# Reading a nanobody interface, swap by swap

The target is a DUF2835 domain-containing protein from Gammaproteobacteria.

Target sequence: MNEYILPIHLTALETEQLFYGSGLHHIVVTAENGLRVQLALRHLVPFITRDGISGRFRLRTNAQHAFISLEKL

Starting nanobody, numbered sequentially along the chain: QVQLQESGGGLVQAGGSLRLSCAASRSSFRFIAMNWYRQPPGMQRELVATILANGGTDYADSVKGRFTISRDRARNTVYLQMNSLKPEDTGVYYCNAYYLSPRYDGALEYWGQGTQVTVSS

Backbone model:
């Protein structure tokens, strides 16, 4: 079980471009421990607001680095 | 008001194929994400496949290469083509969609009622 704290701050415009325009299905986020973590965009959808996506998030993965959960702190 | 309705489930032999459909009720809403989940007997519901508004797709490892999600944007309908089915694919398959409402701060989540898929050996 791995755990990462991800600070994510996307403006409304950045969020729109990412989800509507880019064709990407992942982003890379630098965790608070300095590690670069790939996060599938689908896991961020519940956290979208009119102001974008902003907060600190707890990501949990299994031993094979497969997604388990994402929680906004 | 949006309702999601799944169809296309049924009983199929291992190695066979099914195509699931999920139609959104008469809505011009552009969903930011549409998903398929499944709930195997006695287990928790799990994400199977995703299609985003930007066209990006993603799959659970257990179905990669066998399942394909696709979308007809004009009809707000999402499909799941399931090939090379295995008994472990048995479960209730649920359609799920997110809509970013101009009236609400956040994404609204919608679920279908589910369609049973049974894969016999």

All structures and binding effects here are computed rather than measured, and they could be mistaken.

## CDR3 and the surrounding loops

Does I32Y+P102D+D105E raise predicted binding? The starting binder, our first reference, cannot be placed reliably on the target, so its Ile32, Pro102 and Asp105 have no assignable contacts.

It doesn't; predicted binding falls. The variant's placement is also uncertain, leaving no contacts to explain why.

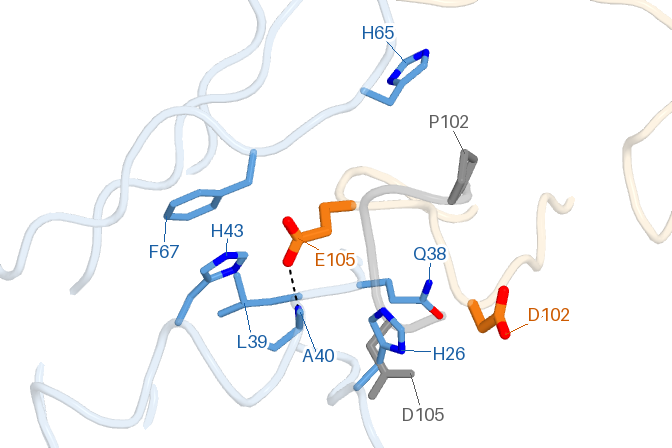
D105E and P102D near target Gln38, His43 and Phe67, with the old binder laid onto the new pose (old side chains gray, new orange, target residues blue). Only one of the repeated predictions is pictured each time, with dashes for its possible hydrogen bonds; only those that persist from model to model count as bonds in the text.

What does D105N+A107P do to predicted affinity? Neither Asp105 nor Ala107 of the binder has a dependable partner.

It raises predicted affinity greatly, and the variant becomes the reference. Binder Asn105 rests against target Thr49 and Arg50 and hydrogen-bonds to the Arg50 backbone, while binder Pro107 meets target Pro46. The amide may anchor a loop that proline stiffens, though this step cannot separate their contributions.

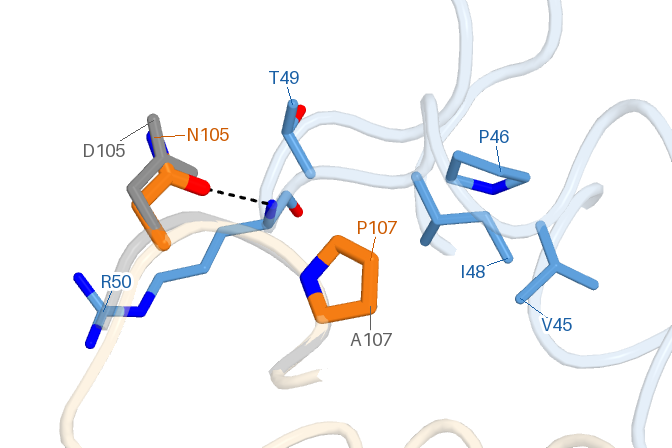
D105N and A107P beside target Pro46, Thr49 and Arg50.

What consequence does Y98F+Y104S have for modelled binding? Binder Tyr98 lies against target Val45 and Pro46, and binder Tyr104 grazes target Arg50.

Essentially none; modelled binding is about the same, and the reference stays. Phe98 keeps target Val45 but loses Pro46, and Ser104 makes a backbone hydrogen bond to target Arg50. The hydroxyl at 98 and the ring at 104 both appear dispensable.

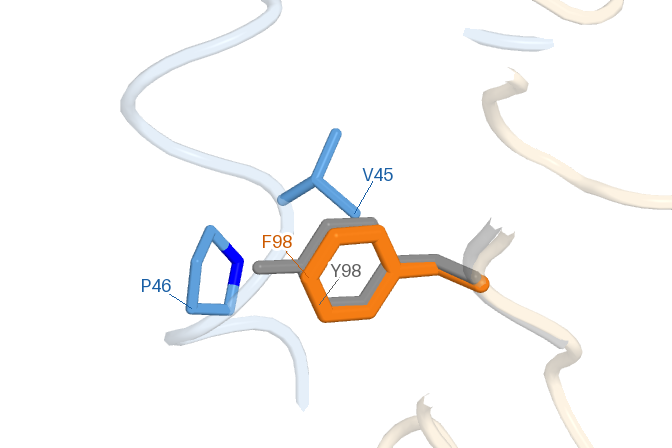
Y98F beside target Val45 and Pro46.

Is L100S+P102T worth synthesizing for tighter binding? Binder Leu100 contacts target Ile48, while binder Pro102 only brushes target Arg50.

No, it is predicted to bind far worse, and it has no reliable placement. Serine may give up a useful hydrophobic contact, and losing proline may loosen the loop.

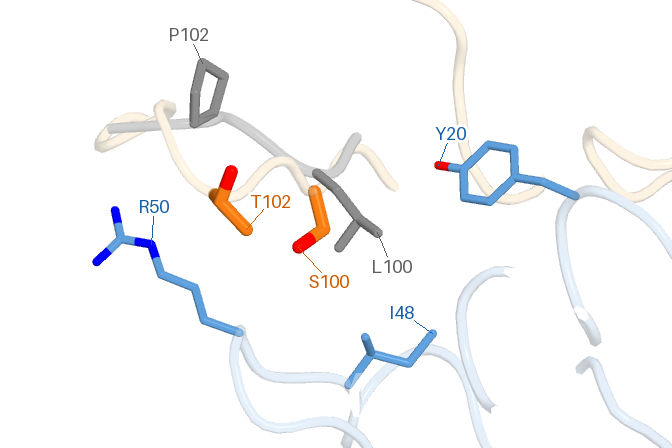
L100S and P102T laid onto the reference pose, near target Tyr20, Ile48 and Arg50.

## CDR2 alongside CDR3

If N54D+N105Q were made, would you expect a stronger or weaker binder? Binder Asn54 hydrogen-bonds to target Ser22 and the backbones of Leu18, Phe19 and Leu24, nestling against Phe19, Tyr20 and Gly23. Binder Asn105 engages target Thr49 and Arg50.

Much weaker, by prediction, with no trustworthy pose. Aspartate lacks the amide that can donate hydrogen bonds to backbone carbonyls, and glutamine may overreach at 105. Either could account for the loss.

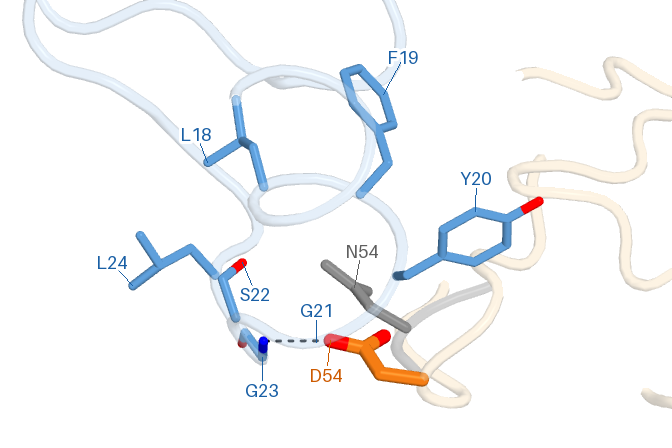
N54D beside the target stretch from Leu18 to Leu24.

Would you classify Y98I+G106M as affinity-enhancing, affinity-reducing or neutral? Binder Tyr98 covers target Val45 and Pro46, and binder Gly106 skims target Ile48 and Thr49.

Strongly affinity-reducing in the model, which no longer settles on a complex. Branched isoleucine may be a poor substitute for a flat ring, or the loop may need glycine's small size and flexibility.

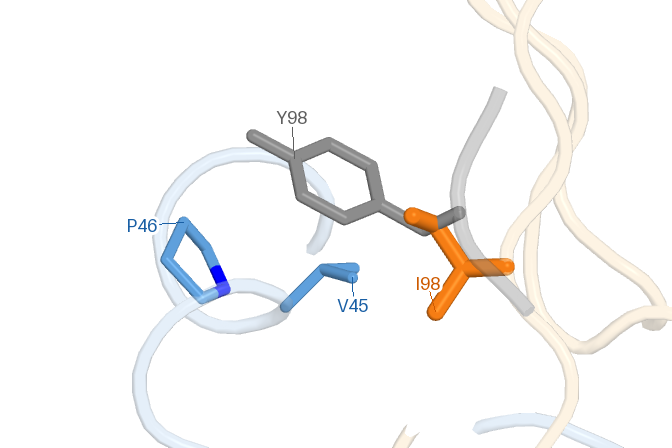
Y98I beside target Val45 and Pro46.

Does L52S+Y98K+Y104T raise predicted binding? Binder Leu52 touches target Leu41, binder Tyr98 meets target Val45 and Pro46, and binder Tyr104 just reaches target Arg50.

It doesn't; predicted binding drops sharply and the pose becomes uncertain. Two hydrophobic contacts are handed to polar or charged side chains, a plausible cause, although no swap is isolated.

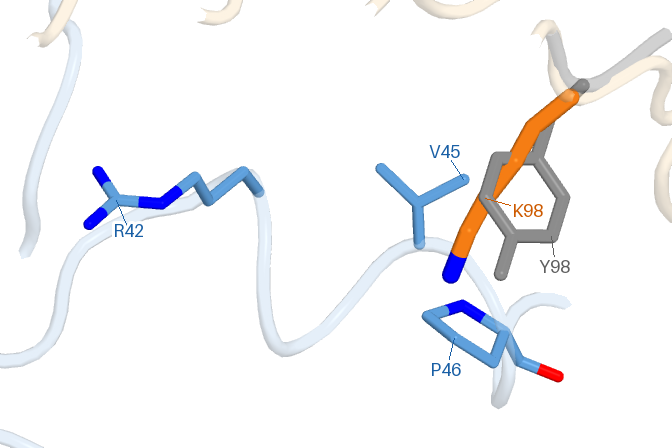
Y98K laid onto the reference pose, near target Arg42, Val45 and Pro46.

What does L52I+Y104I do to computed affinity? Again, binder Leu52 sits against target Leu41, and binder Tyr104 is at the edge of target Arg50.

It lowers computed affinity greatly, leaving no dependable placement. These modest contacts do not explain so large a fall.

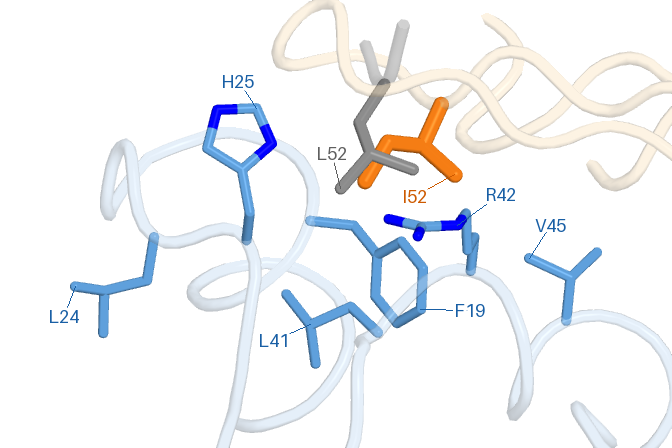
L52I among target Phe19, Leu24, Leu41 and Arg42.

## CDR1, CDR2 and the target helices

What consequence does I32V+G56S have for modelled binding? Binder Ile32 leans on target Phe19 and Tyr20, while binder Gly56 lightly touches target Gly23, Leu24 and His25.

Modelled binding becomes stronger, and both swaps enter the reference. Val32 keeps both aromatic partners, and Ser56 settles against target His25. Binder Thr57 gains a backbone hydrogen bond to that histidine and binder Leu52 adds target Phe19 and Arg42, although binder Asn54 loses its bond to target Ser22. Together, the swaps seem to seat CDR2 more closely.

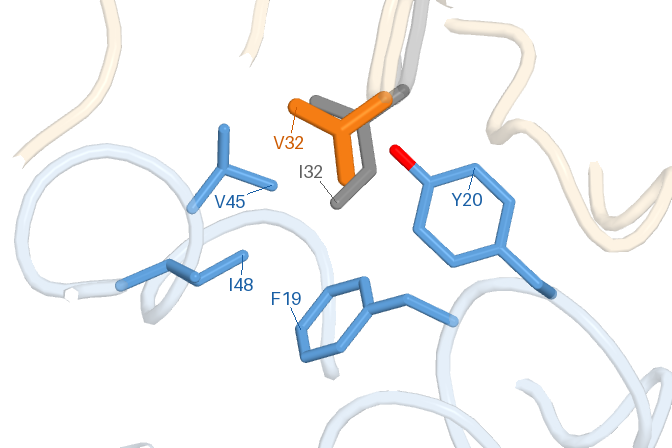
I32V beside target Phe19, Tyr20, Val45 and Ile48.

Is A33Q+A53F worth making for tighter binding? Binder Ala33 touches target Val45, and binder Ala53 touches target Tyr20.

No, it is expected to bind worse. Gln33 and Phe53 keep those partners and gain none. A polar amide may suit the valine poorly, or the added ring may crowd the tyrosine.

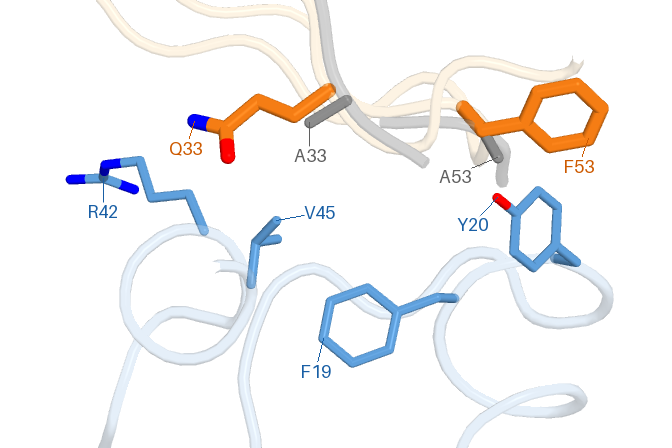
A53F and A33Q near target Phe19, Tyr20, Arg42 and Val45.

Would you expect R30Y+L100Y+P107F to give a stronger or weaker binder? Binder Arg30 contacts target Tyr20, binder Leu100 spans target Tyr20 and Ile48, and binder Pro107 meets target Pro46.

Far weaker in the prediction, with no convincing pose. Three new aromatic rings may be too bulky, and removing proline may cost CDR3 its shape.

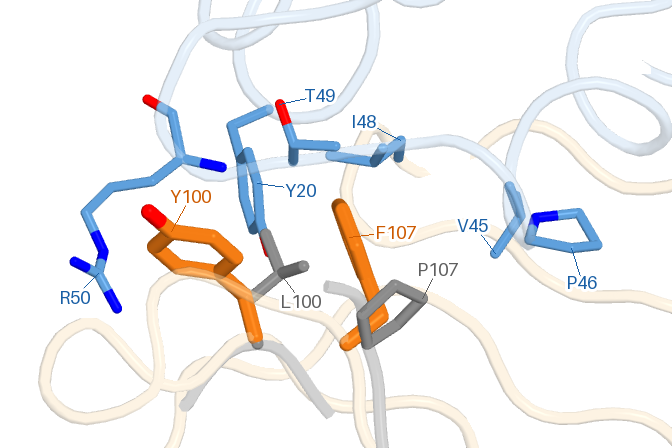
P107F and L100Y laid onto the reference pose, near target Tyr20, Pro46 and Ile48.

Is S56G+D58E affinity-enhancing, affinity-reducing or neutral? Binder Ser56 rests on target His25, and binder Asp58 forms a salt bridge with target Arg42.

Affinity-reducing, as computed. Gly56 hardly reaches target His25. Glu58 hydrogen-bonds to that histidine and still touches target Arg42, but without the salt bridge, and binder Leu52 loses target Phe19. The new bond apparently fails to repay these losses.

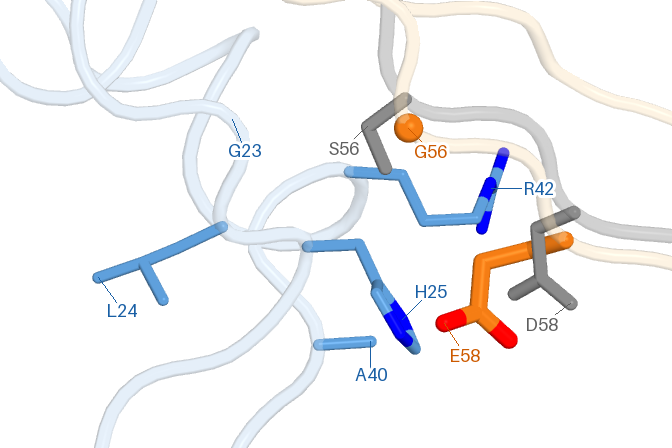
D58E and S56G near target His25 and Arg42.

Does F31L+L52I+Y104E raise predicted binding? Binder Phe31 and Tyr104 graze target Tyr20 and Arg50 respectively, while binder Leu52 contacts target Phe19, Leu41 and Arg42.

It does raise predicted binding, and all three swaps join the reference. Leu31 makes a backbone hydrogen bond to target Tyr20, Ile52 keeps target Leu41 and Arg42, and Glu104 only brushes target Arg50. The new bond or a loose charge attraction may help. Since Ile52 is tolerated here, the earlier L52I+Y104I loss more likely reflects Ile104 or the surrounding sequence.

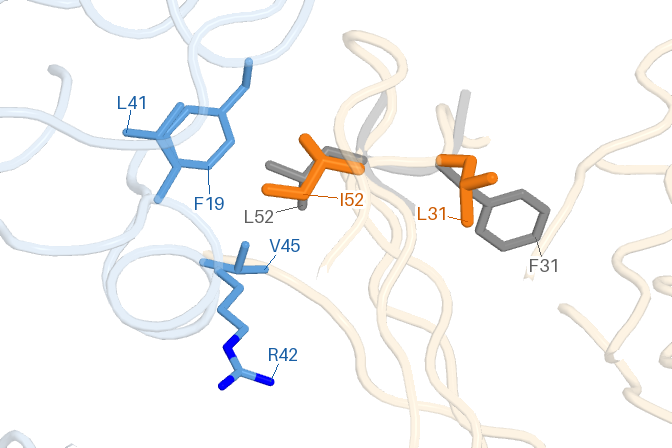
L52I and F31L with target Phe19, Leu41, Arg42 and Val45.

What does L31Y+V32L do to computed affinity? Binder Leu31 bonds through its backbone to target Tyr20, and binder Val32 fits against target Phe19 and Val45.

It lowers computed affinity greatly. Tyr31 keeps the backbone bond, but the pose shifts and Leu32 meets target Tyr20 and Ile48 instead. Binder Leu100 loses target Ile48, and binder Leu47 loses target Arg42. Leucine's different branching may push the binder out of register, though Tyr31 could contribute.

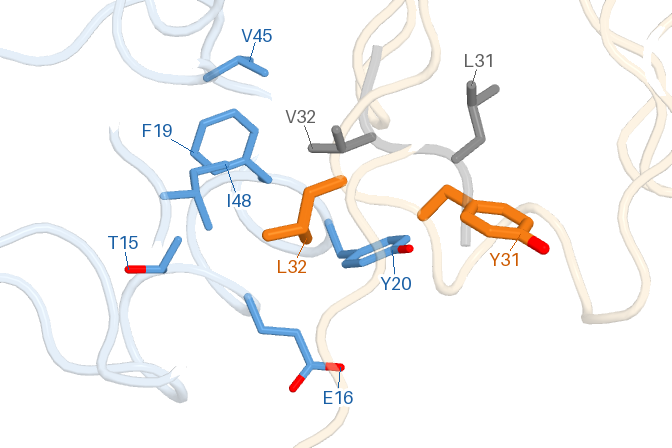
V32L and L31Y near target Phe19, Tyr20, Val45 and Ile48.

What consequence does L31Y+T50I have for modelled binding? Binder Leu31 has its backbone bond to target Tyr20, and binder Thr50 lies against target Arg42.

Modelled binding becomes much weaker, and placement is unreliable. Isoleucine may crowd the arginine. Tyr31 is also suspect, having appeared in two large losses, though never alone.

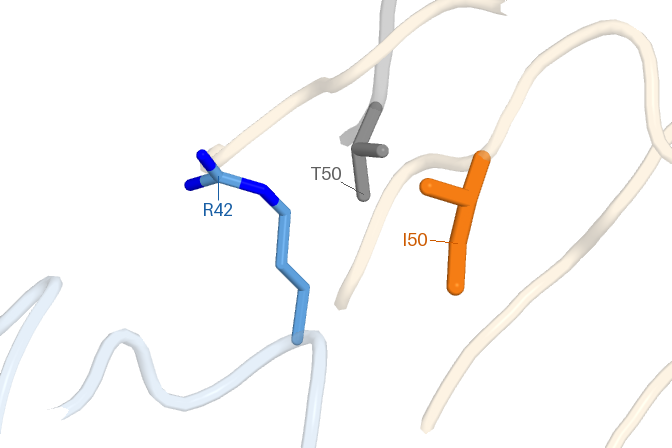
T50I beside target Arg42.

Is A33M+I52L worth synthesizing for tighter binding? Binder Ala33 contacts target Val45, and binder Ile52 contacts target Leu41 and Arg42.

Yes, likely so: predicted binding improves, and this becomes the reference. Met33 reaches both target Arg42 and Val45, and Leu52 keeps the same partners, though binder Tyr98 loses target Pro46. Flexible, nonpolar methionine may fill this space better than alanine or polar glutamine, but the restored leucine could share the credit.

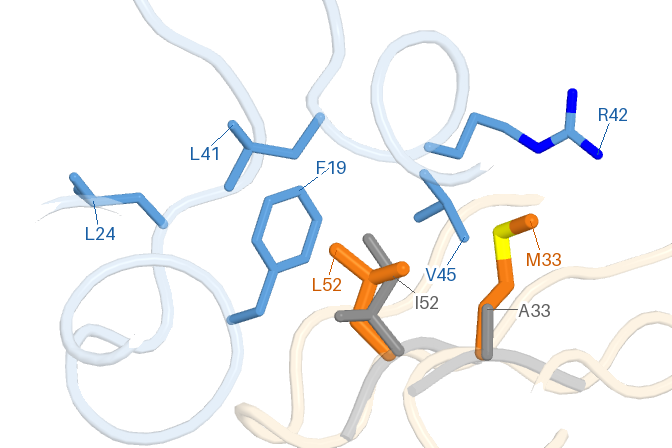
I52L and A33M near target Leu41, Arg42 and Val45.

## Around target Tyr20, His25 and Arg50

If V32S+E104R were made, would you expect a stronger or weaker binder? Binder Val32 sits among target Phe19, Tyr20 and Val45, while binder Glu104 skims target Arg50.

Weaker, by prediction. Ser32 hydrogen-bonds to target Tyr20, and Arg104 makes a backbone bond to target Arg50. CDR3 contacts rearrange: binder Tyr98 regains target Pro46, binder Asn105 regains target Thr49, and binder Pro107 moves from target Pro46 to Ile48, which binder Leu100 loses. Lost hydrophobic packing or repulsion between the arginines may outweigh the new bonds.

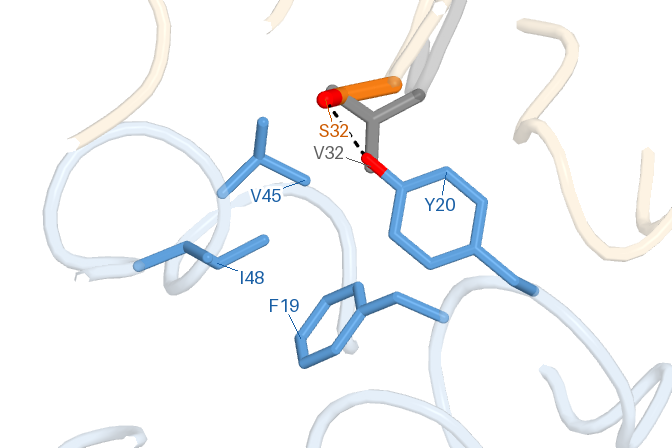
V32S among target Phe19, Tyr20, Val45 and Ile48.

Would you class S56G+N105P as affinity-enhancing, affinity-reducing or neutral? Binder Ser56 touches and hydrogen-bonds to target His25, while binder Asn105 lies along target Arg50 and bonds to its backbone.

Affinity-reducing in the model. Gly56 makes only glancing contact with target His25, and Pro105 has just a backbone-to-backbone bond with target Arg50. Both lost side chains probably contributed, and the result agrees with the earlier step containing S56G.

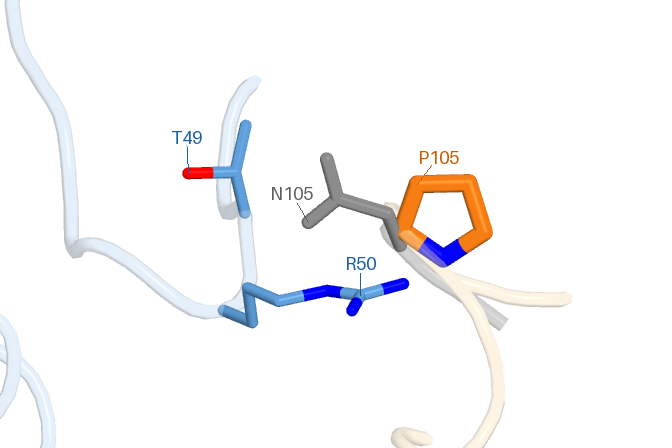
N105P beside target Thr49 and Arg50.

## The whole interface

The best design comes from the A33M+I52L step and differs from the start by F31L+I32V+A33M+G56S+Y104E+D105N+A107P. It has a confidently modelled interface and is predicted to bind far better than the starting nanobody.

Final sequence: QVQLQESGGGLVQAGGSLRLSCAASRSSFRLVMMNWYRQPPGMQRELVATILANGSTDYADSVKGRFTISRDRARNTVYLQMNSLKPEDTGVYYCNAYYLSPRENGPLEYWGQGTQVTVSS

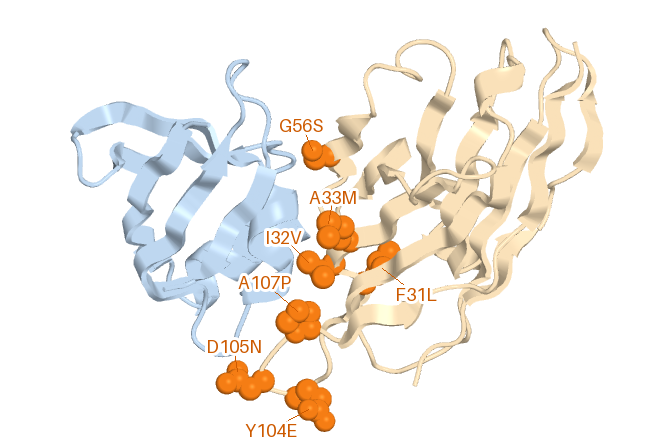
The final complex, with the target pale blue, the binder pale orange and side chains that differ from the start as orange spheres.

The predictions favor a binder that covers the target's helical residues Phe19, Tyr20, Leu41, Arg42, Val45 and Pro46, plus nearby Ile48, with well-fitted, largely nonpolar side chains. On the binder, that means valine at 32, methionine at 33, leucine or isoleucine at 52, alanine at 53, an aromatic ring at 98, leucine at 100 and proline at 107.

Around this patch, they favor short polar side chains that hydrogen-bond to the target: binder Asn54 to the backbone at target Leu18 and Leu24, binder Ser56 to target His25, and binder Asn105 to the backbone of target Arg50. Binder Leu31 adds a backbone bond to target Tyr20, and binder Arg30 a salt bridge with target Glu16.

Because swaps always come in groups, the warnings for single positions are inferences. The predictions disfavor binders with polar replacements in the nonpolar patch, new aromatic rings at 30, 53, 100 or 107, tyrosine at 31, leucine at 32, glycine at 56, or beta-branched side chains at the otherwise tolerant 104. Even conservative-looking changes to the binder's Asn54, Asp58 and Asn105 deserve caution.